Engineer: The target is the ribosomal processing cysteine protease Prp from Peptoniphilaceae: MVEVTLYREDDLYFGFSSKGHADYGDSEYDIVCAGVSILTQTLYFQAINNLGIAEGDIYDEQDSGYLKVVFKNKSDYIKLQDSFLFLIEGLSLLEKNYSEHVMLKVDNNSQEVG

The starting design is a 64-residue minibinder: LMTKEDVRRNMYQAIKWFLMEEYGMSERDAEDAVDEMMRRVDGIEDPKEFVLAILEELLEYLRR

Predicted starting complex, target first:
């Protein structure tokens, strides 16, 4: 199961974490992991390439089967919302088609360290 | 203010990277695959619809 948690404060998304990028042994699990990786990677690239957000303003943490990205500056939150809604739409498609392999959560008023 | 062109570029790079790193594809083979996926959805102008269509093309590709 891949578990994606969206972090939200004052109705503004500002980060996410993803757990469960384990070794592939199931073709449907492999597809889900591919979809999640591509959608989250696209969000990161959009922030840097198209929204002018500096890498130093992004907290990122990677480990085996774990990814966390948090945008440090609240002034960036507004311009990120379309990108986060994009991510959510893509993850919802994955969840609908592969519900045994994807769980999407929203954590309101998160205290996540950026 | 995501444009279709921004989305296209960023998703192209993300999918190419994924196919090379996770599936061991050569750069040329990965580019050929992503180019084909992009051509199949090229007529979609709305950026959100474009992303969802590309994701579906990728999922179909990986099932093969």
């Amino acid at each position: 199961m891949v578990e994606v948690t969206l972090y939200r404060e004052d109705d503004l998304y500002f980060g996410f974490s993803s757990k469960g990028h384990a070794d592939y042994g199931d073709s449907e699990y492999d597809i889900v992991c591919a979809g999640v990786s591509i959608l989250t990677q696209t969000l990161y690239f959009q922030a840097i390439n198209n929204l002018g957000i500096a890498e130093g303003d992004i907290y990122d943490e990677q480990d085996s089967g774990y990814l966390k990205v948090v945008f440090k500056n609240k002034s960036d939150y507004i311009k990120l919302q379309d990108s986060f809604l994009f991510l959510i739409e893509g993850l919802s498609l994955l969840e609908k088609n592969y519900s045994e392999h994807v769980m999407l959560k929203v954590d309101n008023n998160s205290q996540e360290v950026g | 203010l995501m444009t279709k062109e921004d989305v296209r570029r960023n998703m192209y790079q993300a999918i190419k990277w994924f196919l090379m790193e996770e599936y061991g594809m050569s750069e040329r083979d990965a580019e050929d695959a992503v180019d084909e996926m992009m051509r199949r959805v090229d007529g979609i102008e709305d950026p959100k619809e474009f992303v969802l269509a590309i994701l579906e093309e990728l999922l179909e590709y990986l099932r093969r």

Where do they meet?

Analyst: Every structure and outcome here is a computational prediction, not an assay result. Binder helices 1 and 3 lie against a mostly helical surface. Helix 1 runs along target A34, I38, T42 and F45, with hydrogen bonds to N49 and N50. Helix 3 covers the target's hydrophobic I31, L39, F86, L93 and L94.

Engineer: What does I15→F do in helix 1?

Analyst: It is predicted to be tolerated, so the starting design remains the current lead. Either hydrophobic side chain rests on target I38. Nearby binder residues pick up target Q41 and F45, without a net benefit.

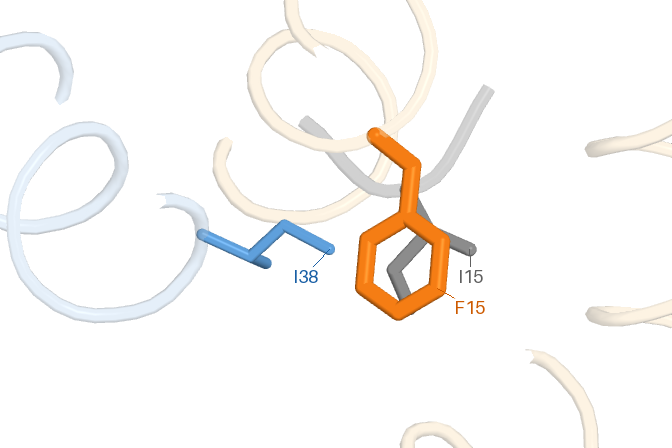
I15→F beside target I38, with the old side chain gray, the new one orange and the target's residues blue. Dashes in these pictures mark polar contacts in a single prediction; the text follows the consensus of the predictions, so the two can differ.

Engineer: And N10→S, earlier in that helix?

Analyst: A predicted gain, and it becomes the current lead. Asparagine touches target F45 and hydrogen-bonds to N49, whereas serine bonds to Q46 and N50. Binder Q13 takes over F45 and N49, and binder R9 bonds to N50, suggesting that the shorter side chain makes room for its neighbours.

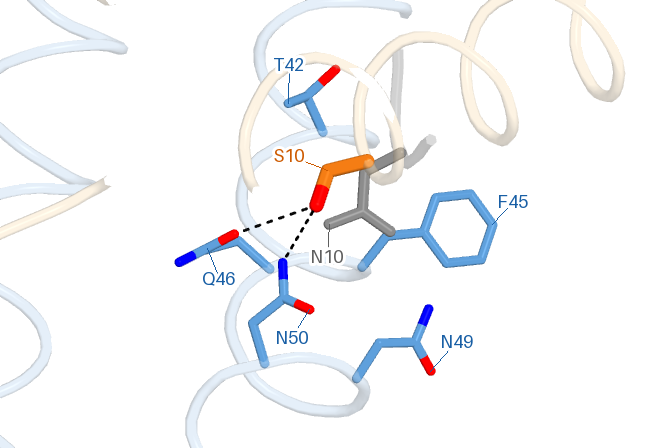
N10→S among target T42, F45, Q46, N49 and N50.

Engineer: With that serine in place, what about D6→E?

Analyst: The modelled interface holds level, and D6 stays. This helix 1 aspartate lies against target N50 with a backbone hydrogen bond. Glutamate only grazes Q46 and N50, yet shows no clear cost here.

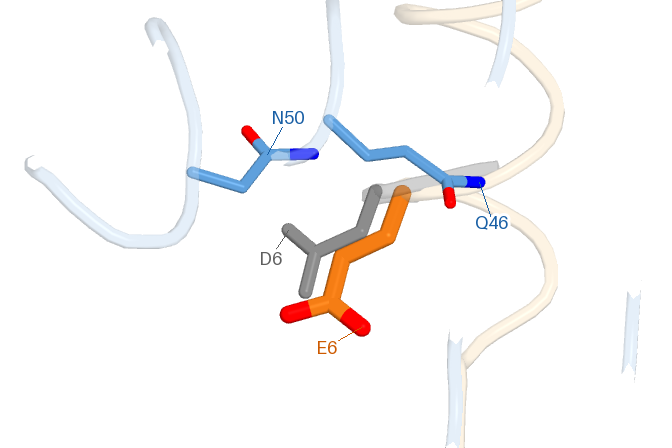
D6→E near target Q46 and N50.

Engineer: How does A14→I fare?

Analyst: It is predicted to be severely damaging. The helix 1 alanine nestles against target Q41, T42 and F45. The variant cannot be placed reliably, so crowding by the branched isoleucine is only an inference.

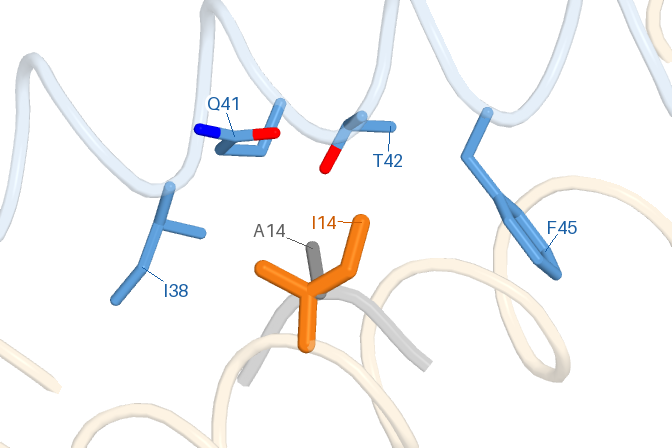
A14→I with target I38, Q41, T42 and F45.

Engineer: What comes of S10→A + L52→K?

Analyst: A predicted loss, with the new arrangement uncertain. Alanine lacks serine's hydroxyl for bonding to target Q46 and N50, while lysine puts a charge where the helix 3 leucine meets target L93. Either replacement could be responsible.

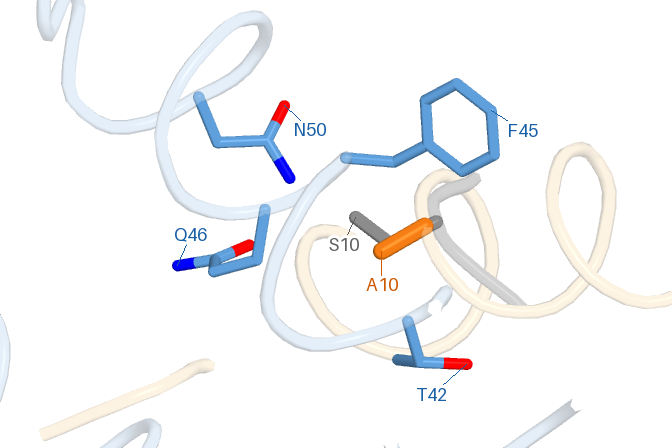
S10→A with target T42, F45, Q46 and N50.

Engineer: And L62→E, near the end of helix 3?

Analyst: The prediction is essentially unchanged, and leucine stays. It only brushes target I31 and A34, so there is probably little packing to lose. Glutamate sits near the like-charged target D30 without an evident penalty.

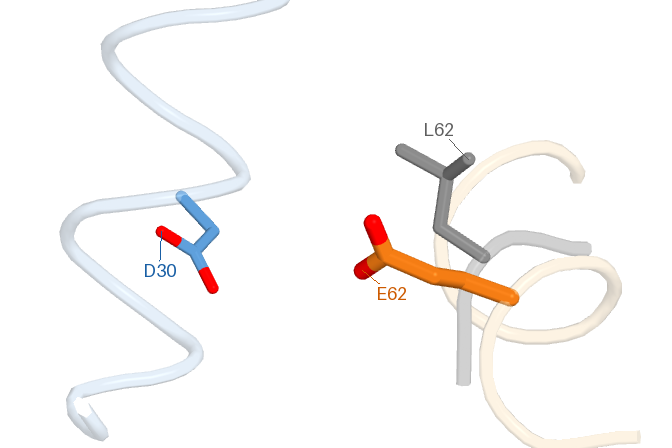
L62→E near target D30, with the old binder laid onto the new pose.

Engineer: What about the round with Y23→R + R64→Q?

Analyst: The modelled interface improves greatly, and both replacements enter the current lead. In helix 1, tyrosine has no lasting partner, but arginine forms a salt bridge with target D30. The binder's terminal residue 64 makes no consistent contact either way. The charge pairing is the likelier cause, although neither replacement is tested alone.

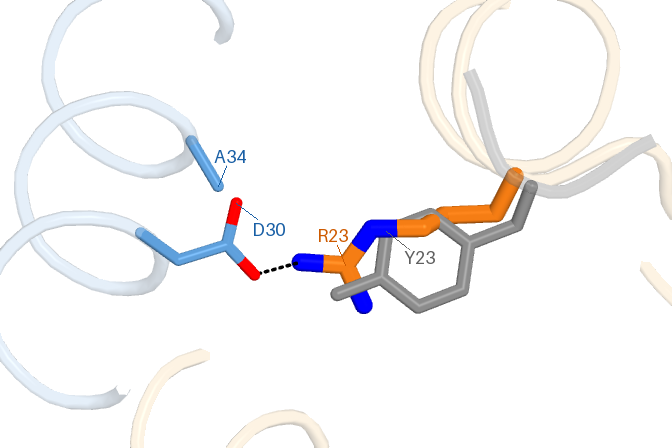
Y23→R with target D30 and A34.

Engineer: From there, R23→F + L59→I?

Analyst: A large predicted loss. Phenylalanine cannot keep the salt bridge to target D30, and residue 59 in helix 3 shifts from target L94 to I31. Binder V7 and V51 also leave target F86. This fits a valuable arginine, but the two effects cannot be separated.

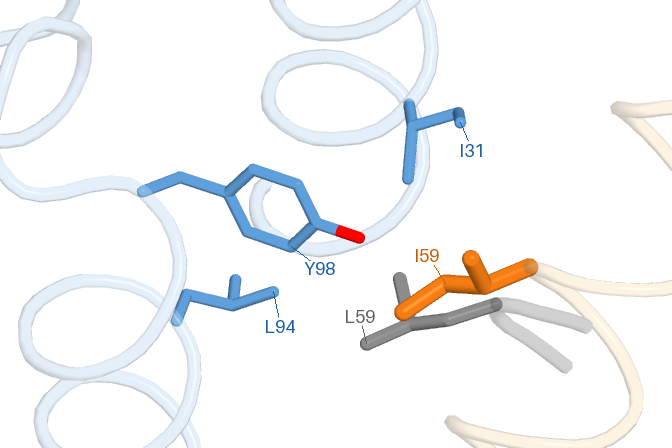
L59→I with target I31, L94 and Y98.

Engineer: What happens with M11→A in helix 1?

Analyst: The modelled interface deteriorates sharply. Methionine presses against target T42, which alanine hardly reaches, and binder A14 loses target I38 and T42. The long, flexible side chain probably fills space that helps seat the helix.

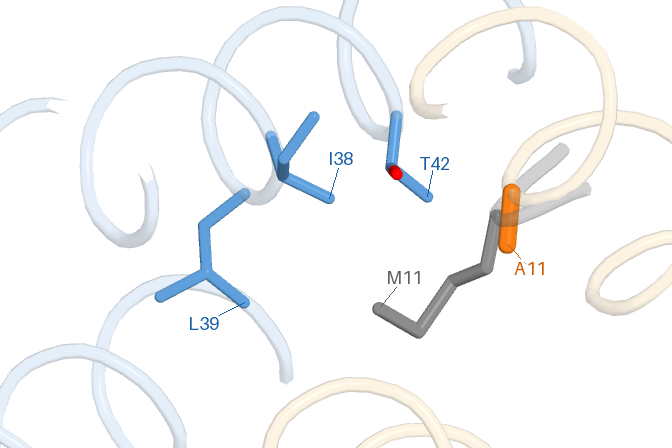
M11→A beside target I38, L39 and T42.

Engineer: And S10→D + P47→A?

Analyst: The pair is predicted to be damaging. Aspartate keeps target Q46 and N50 and adds F45 and N49, while residue 47 in helix 3 touches target F86 in both forms. However, binder D6 loses its bond to target N50, and binder A14 and W17 lose I38 and Q41, respectively. Extra contacts at one position may disturb others, though removing proline could also matter.

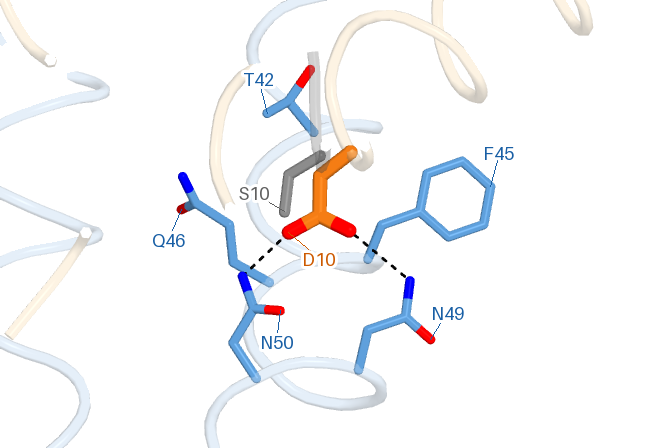
S10→D among target T42, F45, Q46, N49 and N50.

Engineer: What does S10→Q do by itself?

Analyst: It brings a large predicted loss. Glutamine lies against target T42 and Q46 but lacks serine's hydrogen bond to N50, and binder M2 comes away from target Q46, D82 and S83. Since asparagine also trails serine, this spot seems to suit a very small polar side chain.

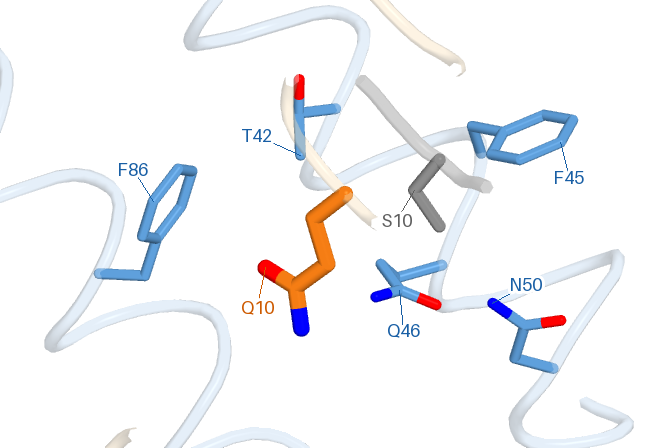
S10→Q with target T42, F45, Q46, N50 and F86.

Engineer: How does D6→E fare now that the current lead carries R23 and Q64?

Analyst: This time the modelled interface deteriorates. Glutamate still touches target N50, but the backbone hydrogen bond goes, as does the distant bridge from binder R23 to target D30. The earlier background has no such bridge to lose, which may explain the difference.

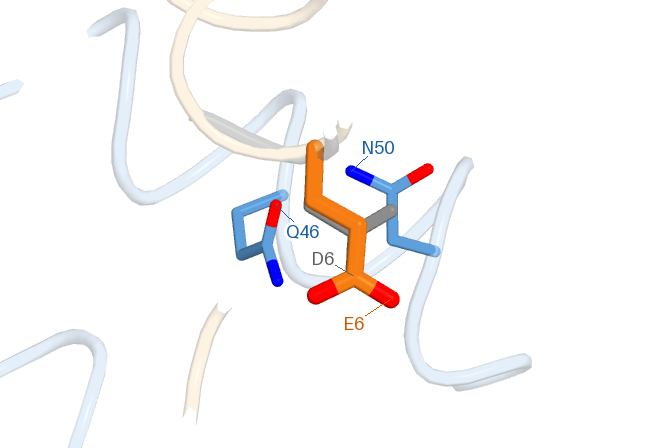
D6→E beside target Q46 and N50.

Engineer: What about L58→A in helix 3?

Analyst: It is predicted to be advantageous and joins the current lead. Leucine rests on target I38, which alanine merely skims. Binder W17 gains target F45 and binder L59 trades target L94 for I31, while binder L55 loses L93. Less bulk may let the helices settle differently, but the contacts give no clear explanation.

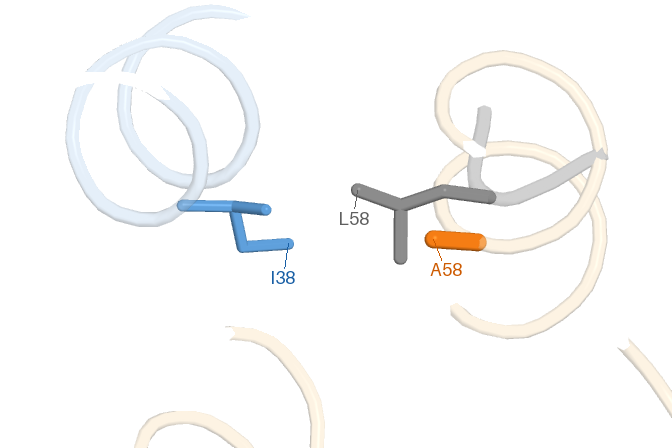
L58→A next to target I38.

Engineer: And L55→M, a turn away?

Analyst: A predicted loss. Leucine spans target L39, G90 and L94. Methionine keeps L39 but turns toward G35 and I38, and binder K48 loses target F86. Leucine's branched shape appears better suited to linking the two stretches of target helix.

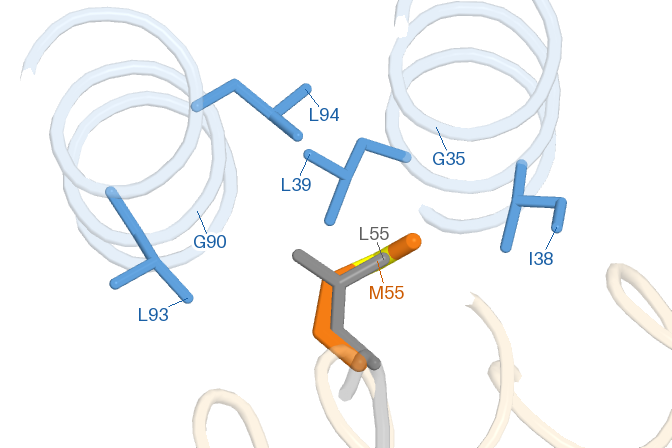
L55→M among target G35, I38, L39, G90, L93 and L94.

Engineer: What does M2→Y do in the binder's opening loop?

Analyst: It is predicted to be damaging. Both residues contact target Q46, D82, S83 and F86, but with tyrosine the backbone hydrogen bond to D82 disappears, and binder V51 loses F86. The rigid ring may fit less easily than methionine.

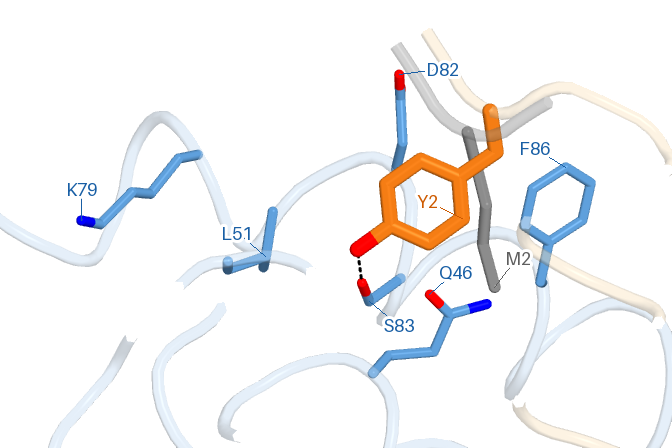
M2→Y with target Q46, D82, S83 and F86.

Engineer: And its neighbour, L1→M?

Analyst: That is predicted to be tolerated, and leucine stays. Either side chain scarcely meets target D82, consistent with a peripheral position.

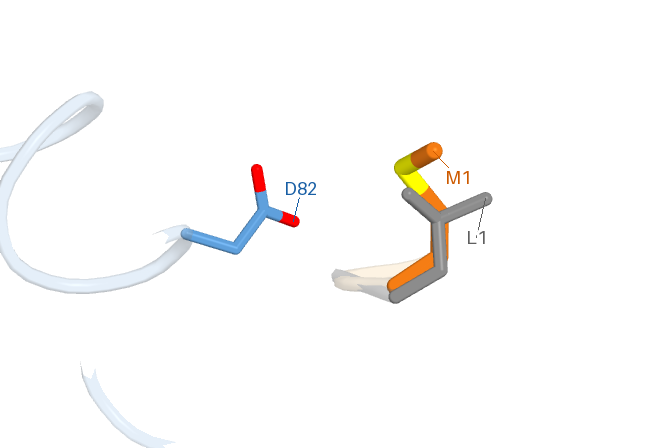
L1→M near target D82.

Engineer: What about A14→S?

Analyst: The modelled interface holds steady, so alanine remains. Serine keeps target I38, Q41, T42 and F45, adding hydrogen bonds to T42 and the I38 backbone. Those may only repay the cost of burying a hydroxyl. Set beside isoleucine, it suggests that small size matters most here.

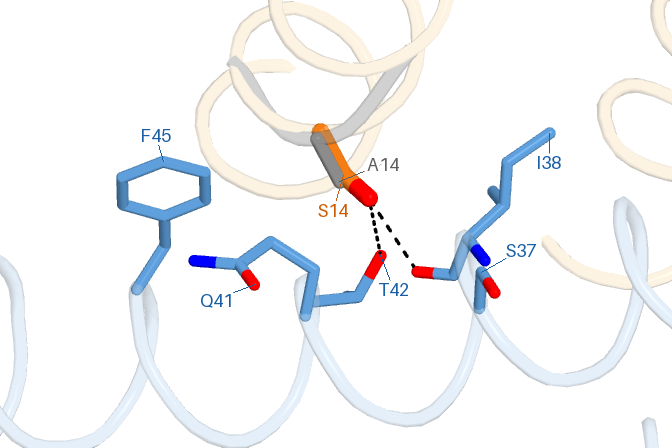
A14→S among target S37, I38, Q41, T42 and F45.

Engineer: Which design comes out best overall?

Analyst: The one carrying N10→S + Y23→R + L58→A + R64→Q, a large predicted gain over the start, with a confidently modelled interface: LMTKEDVRRSMYQAIKWFLMEERGMSERDAEDAVDEMMRRVDGIEDPKEFVLAILEEALEYLRQ

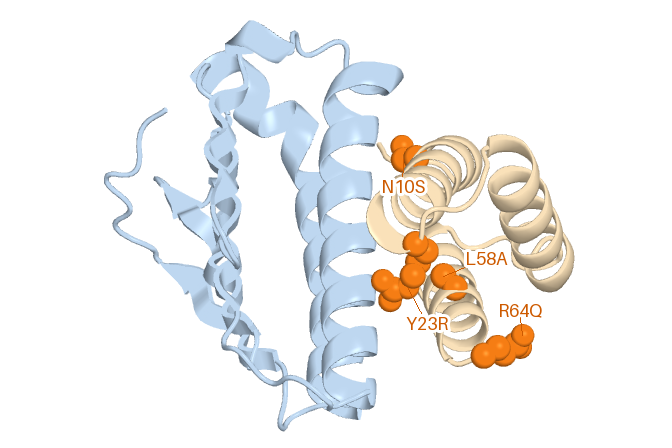
The whole final complex, with the target pale blue, the binder pale orange and side chains that differ from the start as orange spheres.

Engineer: So what does this target want from a binder?

Analyst: The predictions favor a hydrophobic centre with polar edges. Binder M11, I15, W17 and F18 cover the target helix from A34 to F45. Binder L55 spans target L39, G90 and L94, while binder M2, V7 and V51 gather around target F86. Where alternatives are compared, methionine is preferred at 2 and 11, and leucine at 55.

They also favor small side chains at three binder positions: serine at 10, facing target Q46 and N50, alanine or serine at 14, and alanine at 58. At the edges they support aspartate at 6 beside target N50 and, on evidence from paired replacements, arginine at 23 opposite target D30. They argue against adding bulk at 10 or 14, trimming 11 to alanine, putting tyrosine at 2 or methionine at 55 and, probably, giving up the positive charge at 23.